Designing a minibinder against a Desulfobotulus NUDIX protein

A tryptophan, with two more nearby, marked the binding site on this target, a NUDIX domain-containing protein from Desulfobotulus. All structures and binding effects described here were predicted by computation, and none is an experimental finding.

Target sequence: MNTFAKTYQDIILNLPHPEPPGKRIRPAAVSFLLTPDKAPRLLAIQKAAHPSYTWAGQVALPGGHVDPEDPDTKHTALRELEEELGISSDKVDMIGSLGHFMTLNNVCIEVLAGWWQGTGPLRHDPSEIDRVMDIPLHILMESHLASGFSGRDPDWTELRYPIKDAVIWGATARIIHHFMECLLSTGNPPRPS

Starting binder, 63 residues: MTTAEYWEAFARGEVTQRNPRNAQERAEFIAYLRHGIFYATRNGRPEIVRAIERRLAEVEAAQ

Predicted structure:
């Protein structure tokens, strides 16, 4: 297991993560999946834009609301990976939770974190998903530091992570902020390969 | 439709956005528009920046 893989596992299993609220309204789960290499990349999606949508083009982690048949949020996350991207659960190595995050519209998202090899064809519905994104962690860390977010809790109008041709904000940016702060606390920020 | 195509259509007046219906939706929508300004500025699209700024001013004035 390389140095980053051990750091990632330690973050997930051994660091504190945001706790769920006492009353969990509208539960959801998302998958925080990295490729297992020297320059890890985060799997994300950009939602399709439509003229009648208010929040077009949002960048999100794969996931969705908990269904009645889901026995836990891990199953929610895995089911949504299959449904949204055609990723079979046997291609995913879920390690644990990065905690719970509230959206601005009171959805409680649990973040399930693990590995995905990043290989093989993906399938998605272009009416729902514009594209699949493969975001290098080092780009996110560079933006985090350059924006002066280290050691701060920026409000959601300030908190953003620009990438090549999109801007990550909202709950996804809050999740990334938490993970970047965890990485900084370990002293092992990701580097370009 | 791509995000870029959406904002271009918005700037041309070809997109109808609904108004926020409560204080929480309004706060979300203001954040969305401000991040949209950042996006359009970063991509060198001043026509789109101006269109979003006009929309943001409308939403803020409705307070």
């Amino acid at each position: 297991m390389n140095t980053f893989a051990k750091t990632y596992q330690d973050i997930i299993l051994n660091l504190p993560h945001p706790e769920p609220p006492g009353k969990r309204i509208r539960p959801a789960a998302v998958s925080f999946l990295l490729t297992p290499d020297k320059a890890p990349r985060l799997l994300a999606i950009q939602k399709a834009a439509h003229p009648s949508y208010t929040w077009a083009g949002q960048v999100a982690l794969p996931g969705g609301h908990v269904d009645p048949e889901d026995p836990d949020t891990k199953h929610t996350a895995l089911r949504e990976l299959e449904e949204e991207l055609g990723i079979s659960s046997d291609k995913v190595d879920m390690i644990g939770s990065l905690g719970h995050f509230m959206t601005l519209n009171n959805v409680c998202i649990e973040v399930l974190a693990g590995w995905w090899q990043g290989t093989g064809p993906l399938r998605h519905d272009p009416s729902e998903i514009d594209r699949v994104m493969d975001i290098p962690l080092h780009i996110l860390m560079e933006s985090h530091l350059a924006s002066g977010f280290s050691g701060r809790d920026p409000d959601w109008t300030e908190l953003r992570y620009p990438i090549k041709d999109a801007v990550i904000w909202g709950a996804t940016a809050r999740i990334i902020h938490h993970f970047m702060e965890c990485l900084l606390s370990t002293g092992n920020p990701p580097r370009p390969s | 439709m791509t995000t870029a195509e959406y904002w271009e259509a918005f700037a041309r007046g070809e997109v109808t956005q609904r108004n926020p219906r409560n204080a929480q939706e309004r706060a979300e929508f203001i954040a969305y528009l401000r991040h949209g300004i950042f996006y359009a500025t970063r991509n060198g699209r001043p026509e789109i920046v101006r269109a979003i700024e006009r929309r943001l001013a409308e939403v803020e004035a409705a307070q």

That tryptophan was the target's W169, and its companions were W55 and W156. The binder laid its second helix across all three and on toward the target's R160 to V167 stretch, while its first helix sat near A49 and G57. Each step made one replacement in the parent, meaning the best design up to that point.

Step 1. Taken on its own, Y32H appeared to strongly disfavor predicted binding. In the binder's second helix, Y32 had rested against the target's T54, W55 and W169 and hydrogen bonded to the backbone of T54 and A56. The variant could not be placed reliably on the target. Histidine is shorter and more polar, and probably filled this aromatic site poorly. The parent was kept.

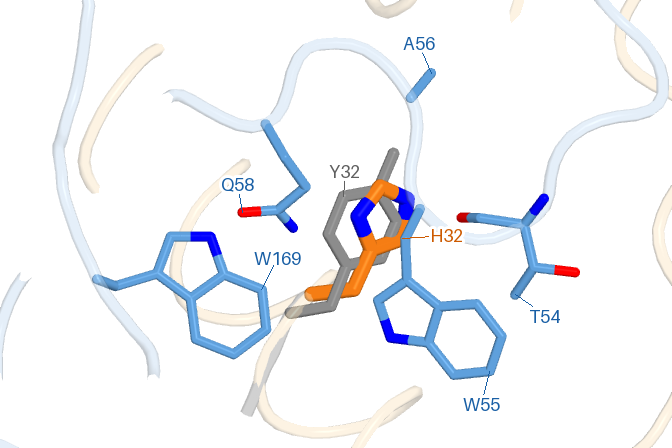
Y32H laid onto the parent's pose near T54, W55, A56 and W169, with the old side chain gray, the new one orange and target residues blue. In every panel, a dashed line is a polar contact in that particular model; the discussion ignores those that don't recur across predictions.

Step 2. With Y6L, predicted affinity fell far below the parent's. Y6, in the first helix, had lain against the target's A49, H50, P51 and A56 and hydrogen bonded to the Y53 backbone. Leucine offers neither a flat ring nor a hydroxyl, which may explain why no dependable complex emerged. Tyrosine stayed.

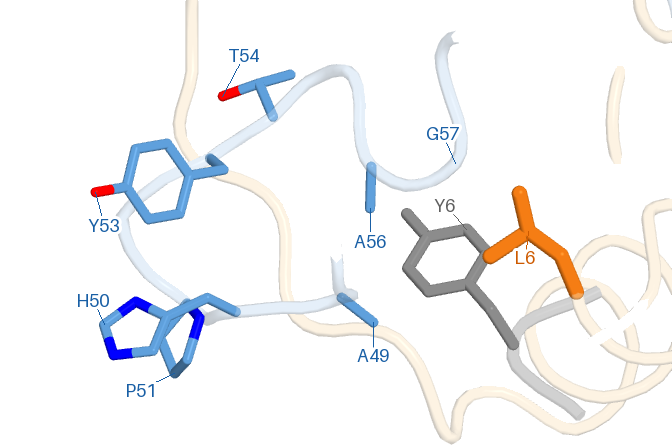
Y6L beside target residues A49, H50, P51, Y53 and A56.

Step 3. If the binder carried N43Q, its complex was predicted to form more readily. At the end of the second helix, N43 had only grazed the target's K164, and the longer glutamine brushed D165 as well. Extra reach may have helped, though such faint contacts explained little. This variant became the parent.

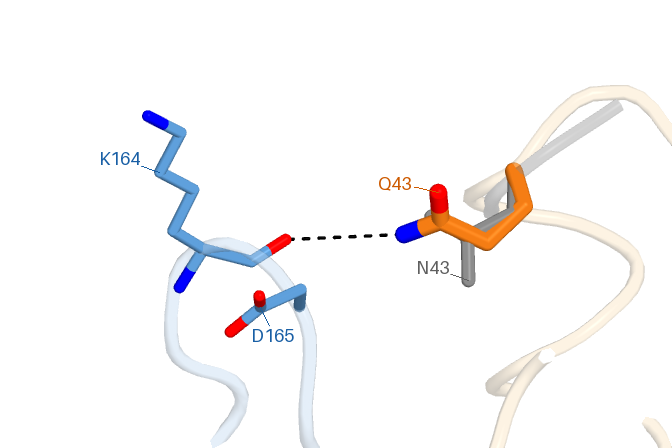
N43Q beside target residues K164 and D165.

Step 4. The effect of Y32H on predicted binding, judged against the new parent, was a large reduction. Tyrosine had touched the target's W55, A56 and W169 and bonded to the A56 backbone, whereas histidine again left the binder's position uncertain. Glutamine at 43 evidently did not compensate, and Y32 remained.

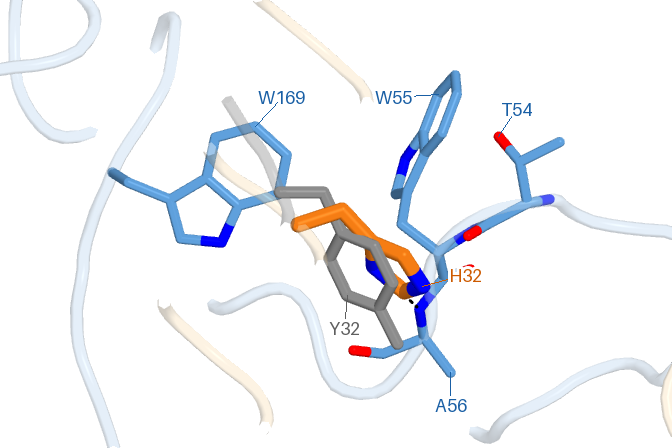
Y32H beside target residues T54, W55, A56 and W169.

Step 5. By itself, F38I appeared to weigh heavily against binding in the model. The second helix's F38 had nestled against the target's R160, P162 and V167, and the variant gave no trustworthy arrangement. Isoleucine is also hydrophobic, but its branched shape probably could not substitute for a broad ring. It was discarded.

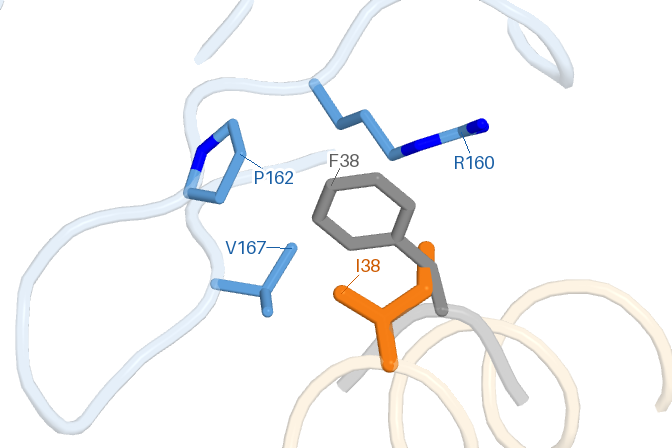
F38I beside target residues R160, P162 and V167.

Step 6. With Y39N, predicted affinity rose far above the parent's. Y39, in the second helix, had leaned on the target's A166 and V167. Asparagine kept those contacts and added a hydrogen bond to the D165 backbone, suggesting that a compact amide suited this spot. Elsewhere, the binder's T3 traded its bond with Q46 for bonds with D130, so the benefit may not have been purely local. N39 was carried forward alongside Q43.

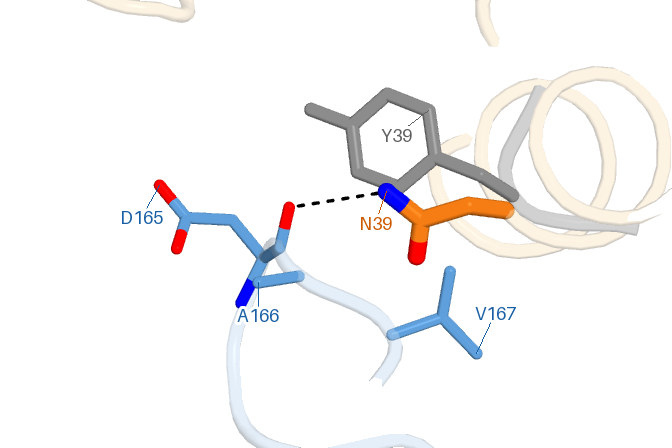
Y39N beside target residues D165, A166 and V167.

Step 7. If this parent underwent Y32H, the complex was expected to form much less readily. Histidine retained the target's W169 but gave up tyrosine's contacts with W55 and A56, including the backbone hydrogen bond. The binder's T3 and Q43 each lost a bond too. The shorter ring seemed unable to span the site and was not adopted.

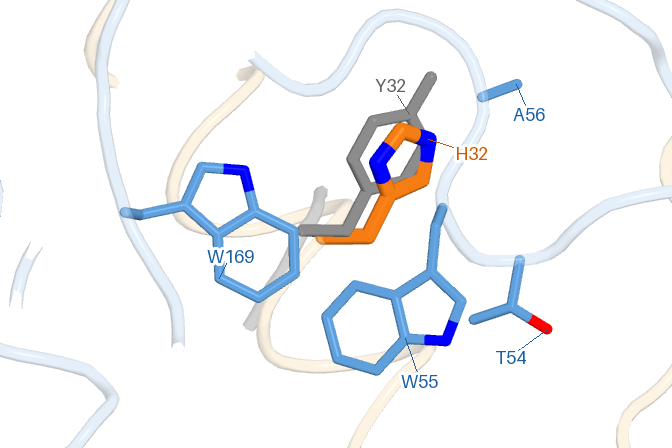
Y32H near target residues T54, W55, A56 and W169.

Step 8. The computed effect of T3S on binding was roughly neutral. In the first helix, T3 had touched the target's Q46 and G57 and hydrogen bonded to D130. Serine, lacking threonine's methyl group, merely skimmed these residues, while the binder's T2 picked up contact with D130, perhaps offsetting the loss. The parent kept threonine.

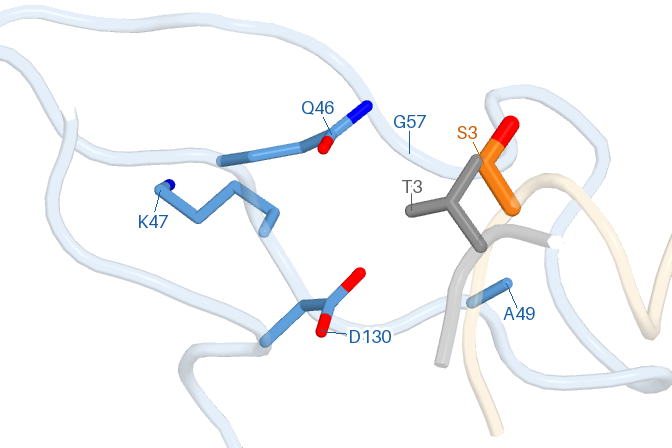
T3S beside target residues Q46, A49, G57 and D130.

Step 9. Taken alone, H35F appeared neutral for predicted binding. Midway along the second helix, H35 had hydrogen bonded to the target's R160 and the W156 backbone. Phenylalanine could make neither bond, but preserved histidine's contacts with R160 and W169 and added T157. Ring contact apparently made up for the polar interactions. H35 stayed.

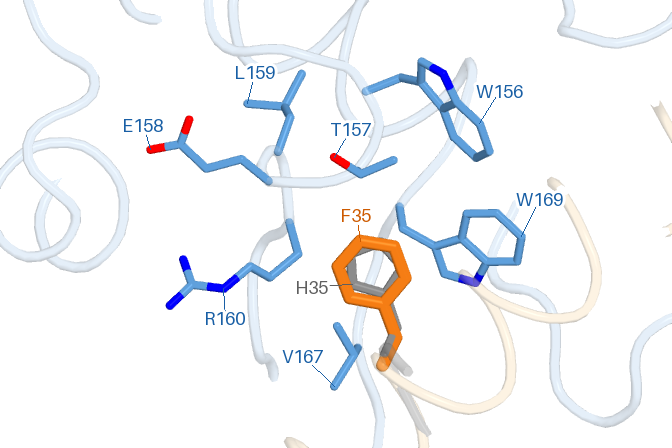
H35F beside target residues W156, T157, R160 and W169.

Step 10. With E28R, modelled affinity dropped sharply from the parent's. E28, early in the second helix, had lain against the target's W55 and L104, and the arginine variant had no reliable placement. The parent showed no salt bridge here to lose, so added length could have mattered as much as reversed charge. Glutamate was retained.

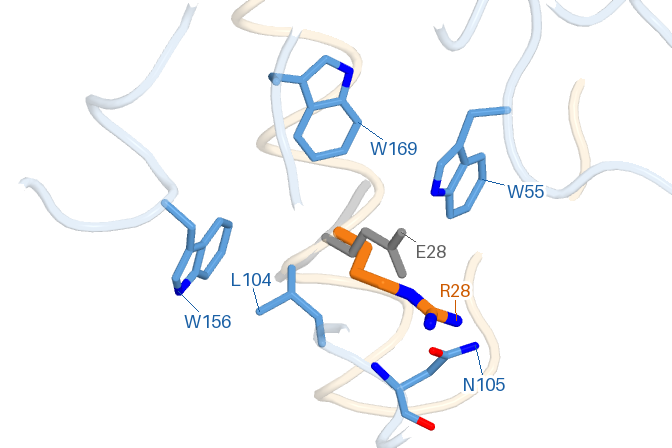
E28R laid onto the parent's pose near target residues W55, L104 and N105.

Step 11. If the binder took on A31I, its complex was predicted to form more readily. In the second helix, both alanine and isoleucine touched the target's W156 and W169, but the larger hydrocarbon side chain plausibly filled the space beside those rings better. The binder's H35 also gained contact with T157, although A27, Y32 and Q43 each gave up an interaction. I31 joined N39 and Q43 in the parent.

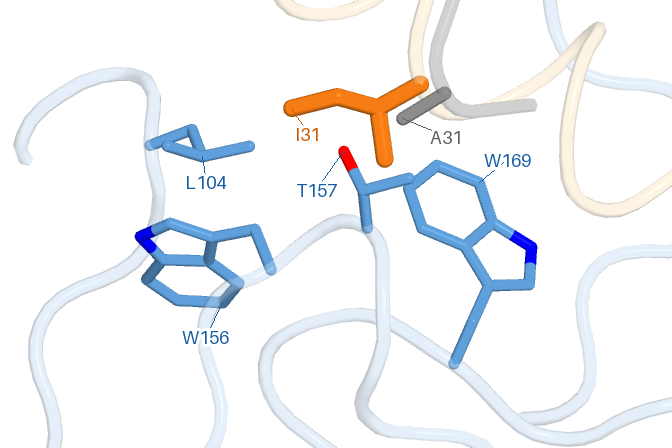
A31I beside target residues W156 and W169.

Step 12. The effect of Y32H on computed binding, against this parent, was a reduction. This time histidine held both of the target's W55 and W169, but hydrogen bonded to the T54 backbone where tyrosine had bonded to that of A56. The penalty was milder than before, yet tyrosine's size and reach still seemed preferable, and it stayed.

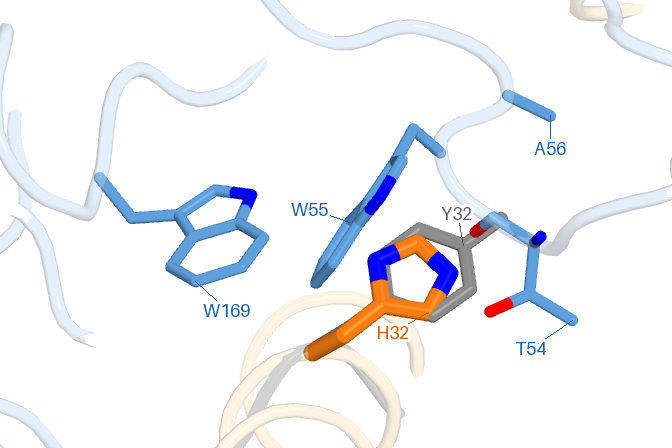
Y32H among target residues T54, W55, A56 and W169.

Step 13. On its own, I31W appeared to disfavor predicted binding. Isoleucine had touched the target's W156 and W169. Tryptophan kept W156 but exchanged W169 for T157, which the binder's H35 no longer reached. Together with the alanine result, this suggested a space best filled by a medium-sized side chain. I31 remained.

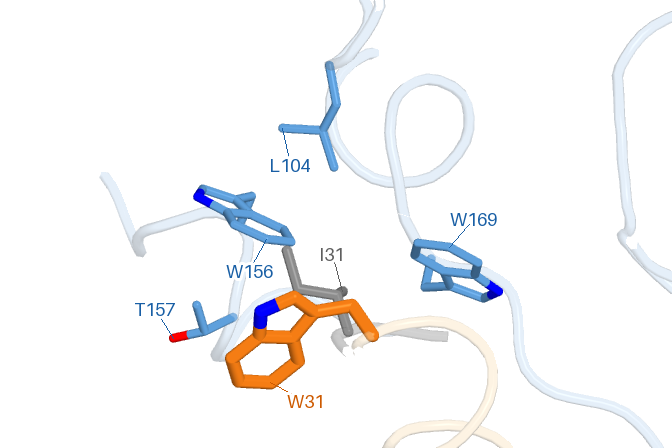
I31W beside target residues W156, T157 and W169.

Step 14. With T3S, predicted affinity stayed close to the parent's. Serine preserved the hydrogen bond from the binder's backbone to the target's D130, but lost threonine's side-chain bond to it and the G57 contact. New contacts from the binder's M1, T2 and I31 may have balanced this. The parent was unchanged.

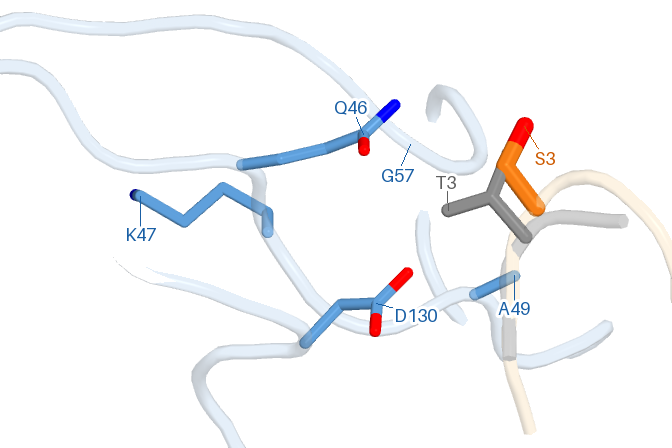
T3S near target residues G57 and D130.

Step 15. If the binder underwent Q43D, the complex was expected to form far less readily. Glutamine had rested on the target's D165, whereas aspartate made no lasting contact. The binder's N39 also lost its bond to the D165 backbone, and R42 left P162. Repulsion between the aspartates was a likely cause, compounded by shorter reach. Glutamine was kept.

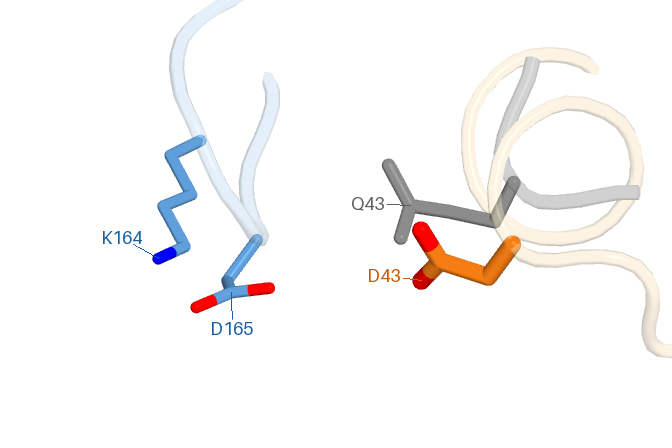
Q43D beside target residues K164 and D165.

Step 16. The modelled effect of V15I on binding was about neutral. In the loop between the binder's helices, valine had no persistent contact with the target, while the slightly larger isoleucine reached P51. That peripheral touch seemed to add little, and V15 stayed.

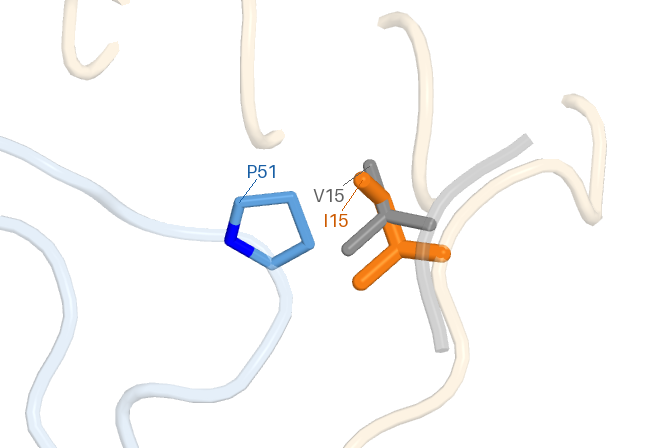
V15I beside target residue P51.

Step 17. Taken by itself, F29L appeared to leave predicted binding about the same. F29, in the second helix, had only skirted the target's T54 and W55, and leucine made no sustained contact. A ring so lightly engaged probably had little to lose. The parent stood.

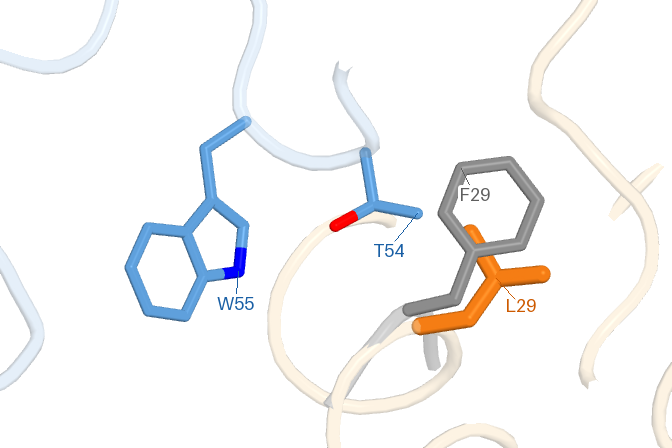
F29L near target residues T54 and W55.

The best design overall came from step 11 and combined A31I, Y39N and N43Q. It was predicted to bind far better than the starting binder, with a confidently modelled interface.

Final binder: MTTAEYWEAFARGEVTQRNPRNAQERAEFIIYLRHGIFNATRQGRPEIVRAIERRLAEVEAAQ

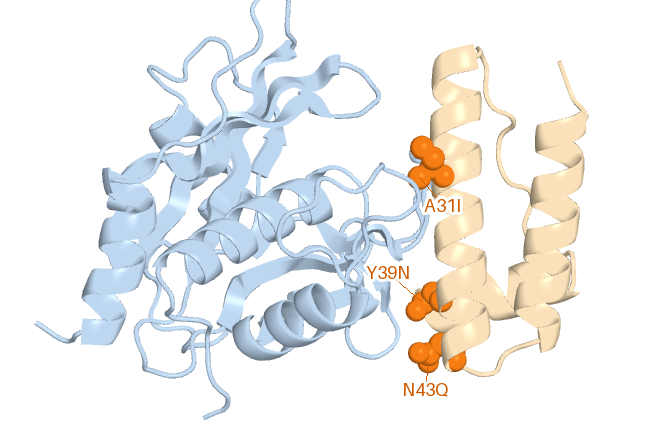
The final complex, with the target pale blue, the binder pale orange and side chains that differ from the start shown as orange spheres.

For this target, the predictions favored an interface carried mainly by the binder's second helix. They preferred tyrosine at 32 against the target's W55 and W169, a medium-sized hydrophobic residue at 31 beside W156 and W169, and phenylalanine at 38 against R160, P162 and V167. Near the target's D165 they favored neutral amides, a short one at 39 and a longer one at 43. Glutamate at 28 and the first helix's tyrosine at 6 also appeared worth keeping, although each was compared with just one alternative.

Binder position 35 accepted either ring tried, and positions 3, 15 and 29 tolerated modest changes. The predictions argued against shrinking or removing the rings at 6, 32 and 38, overfilling 31 with tryptophan, placing arginine at 28, or putting a negative charge at 43 beside the target's D165.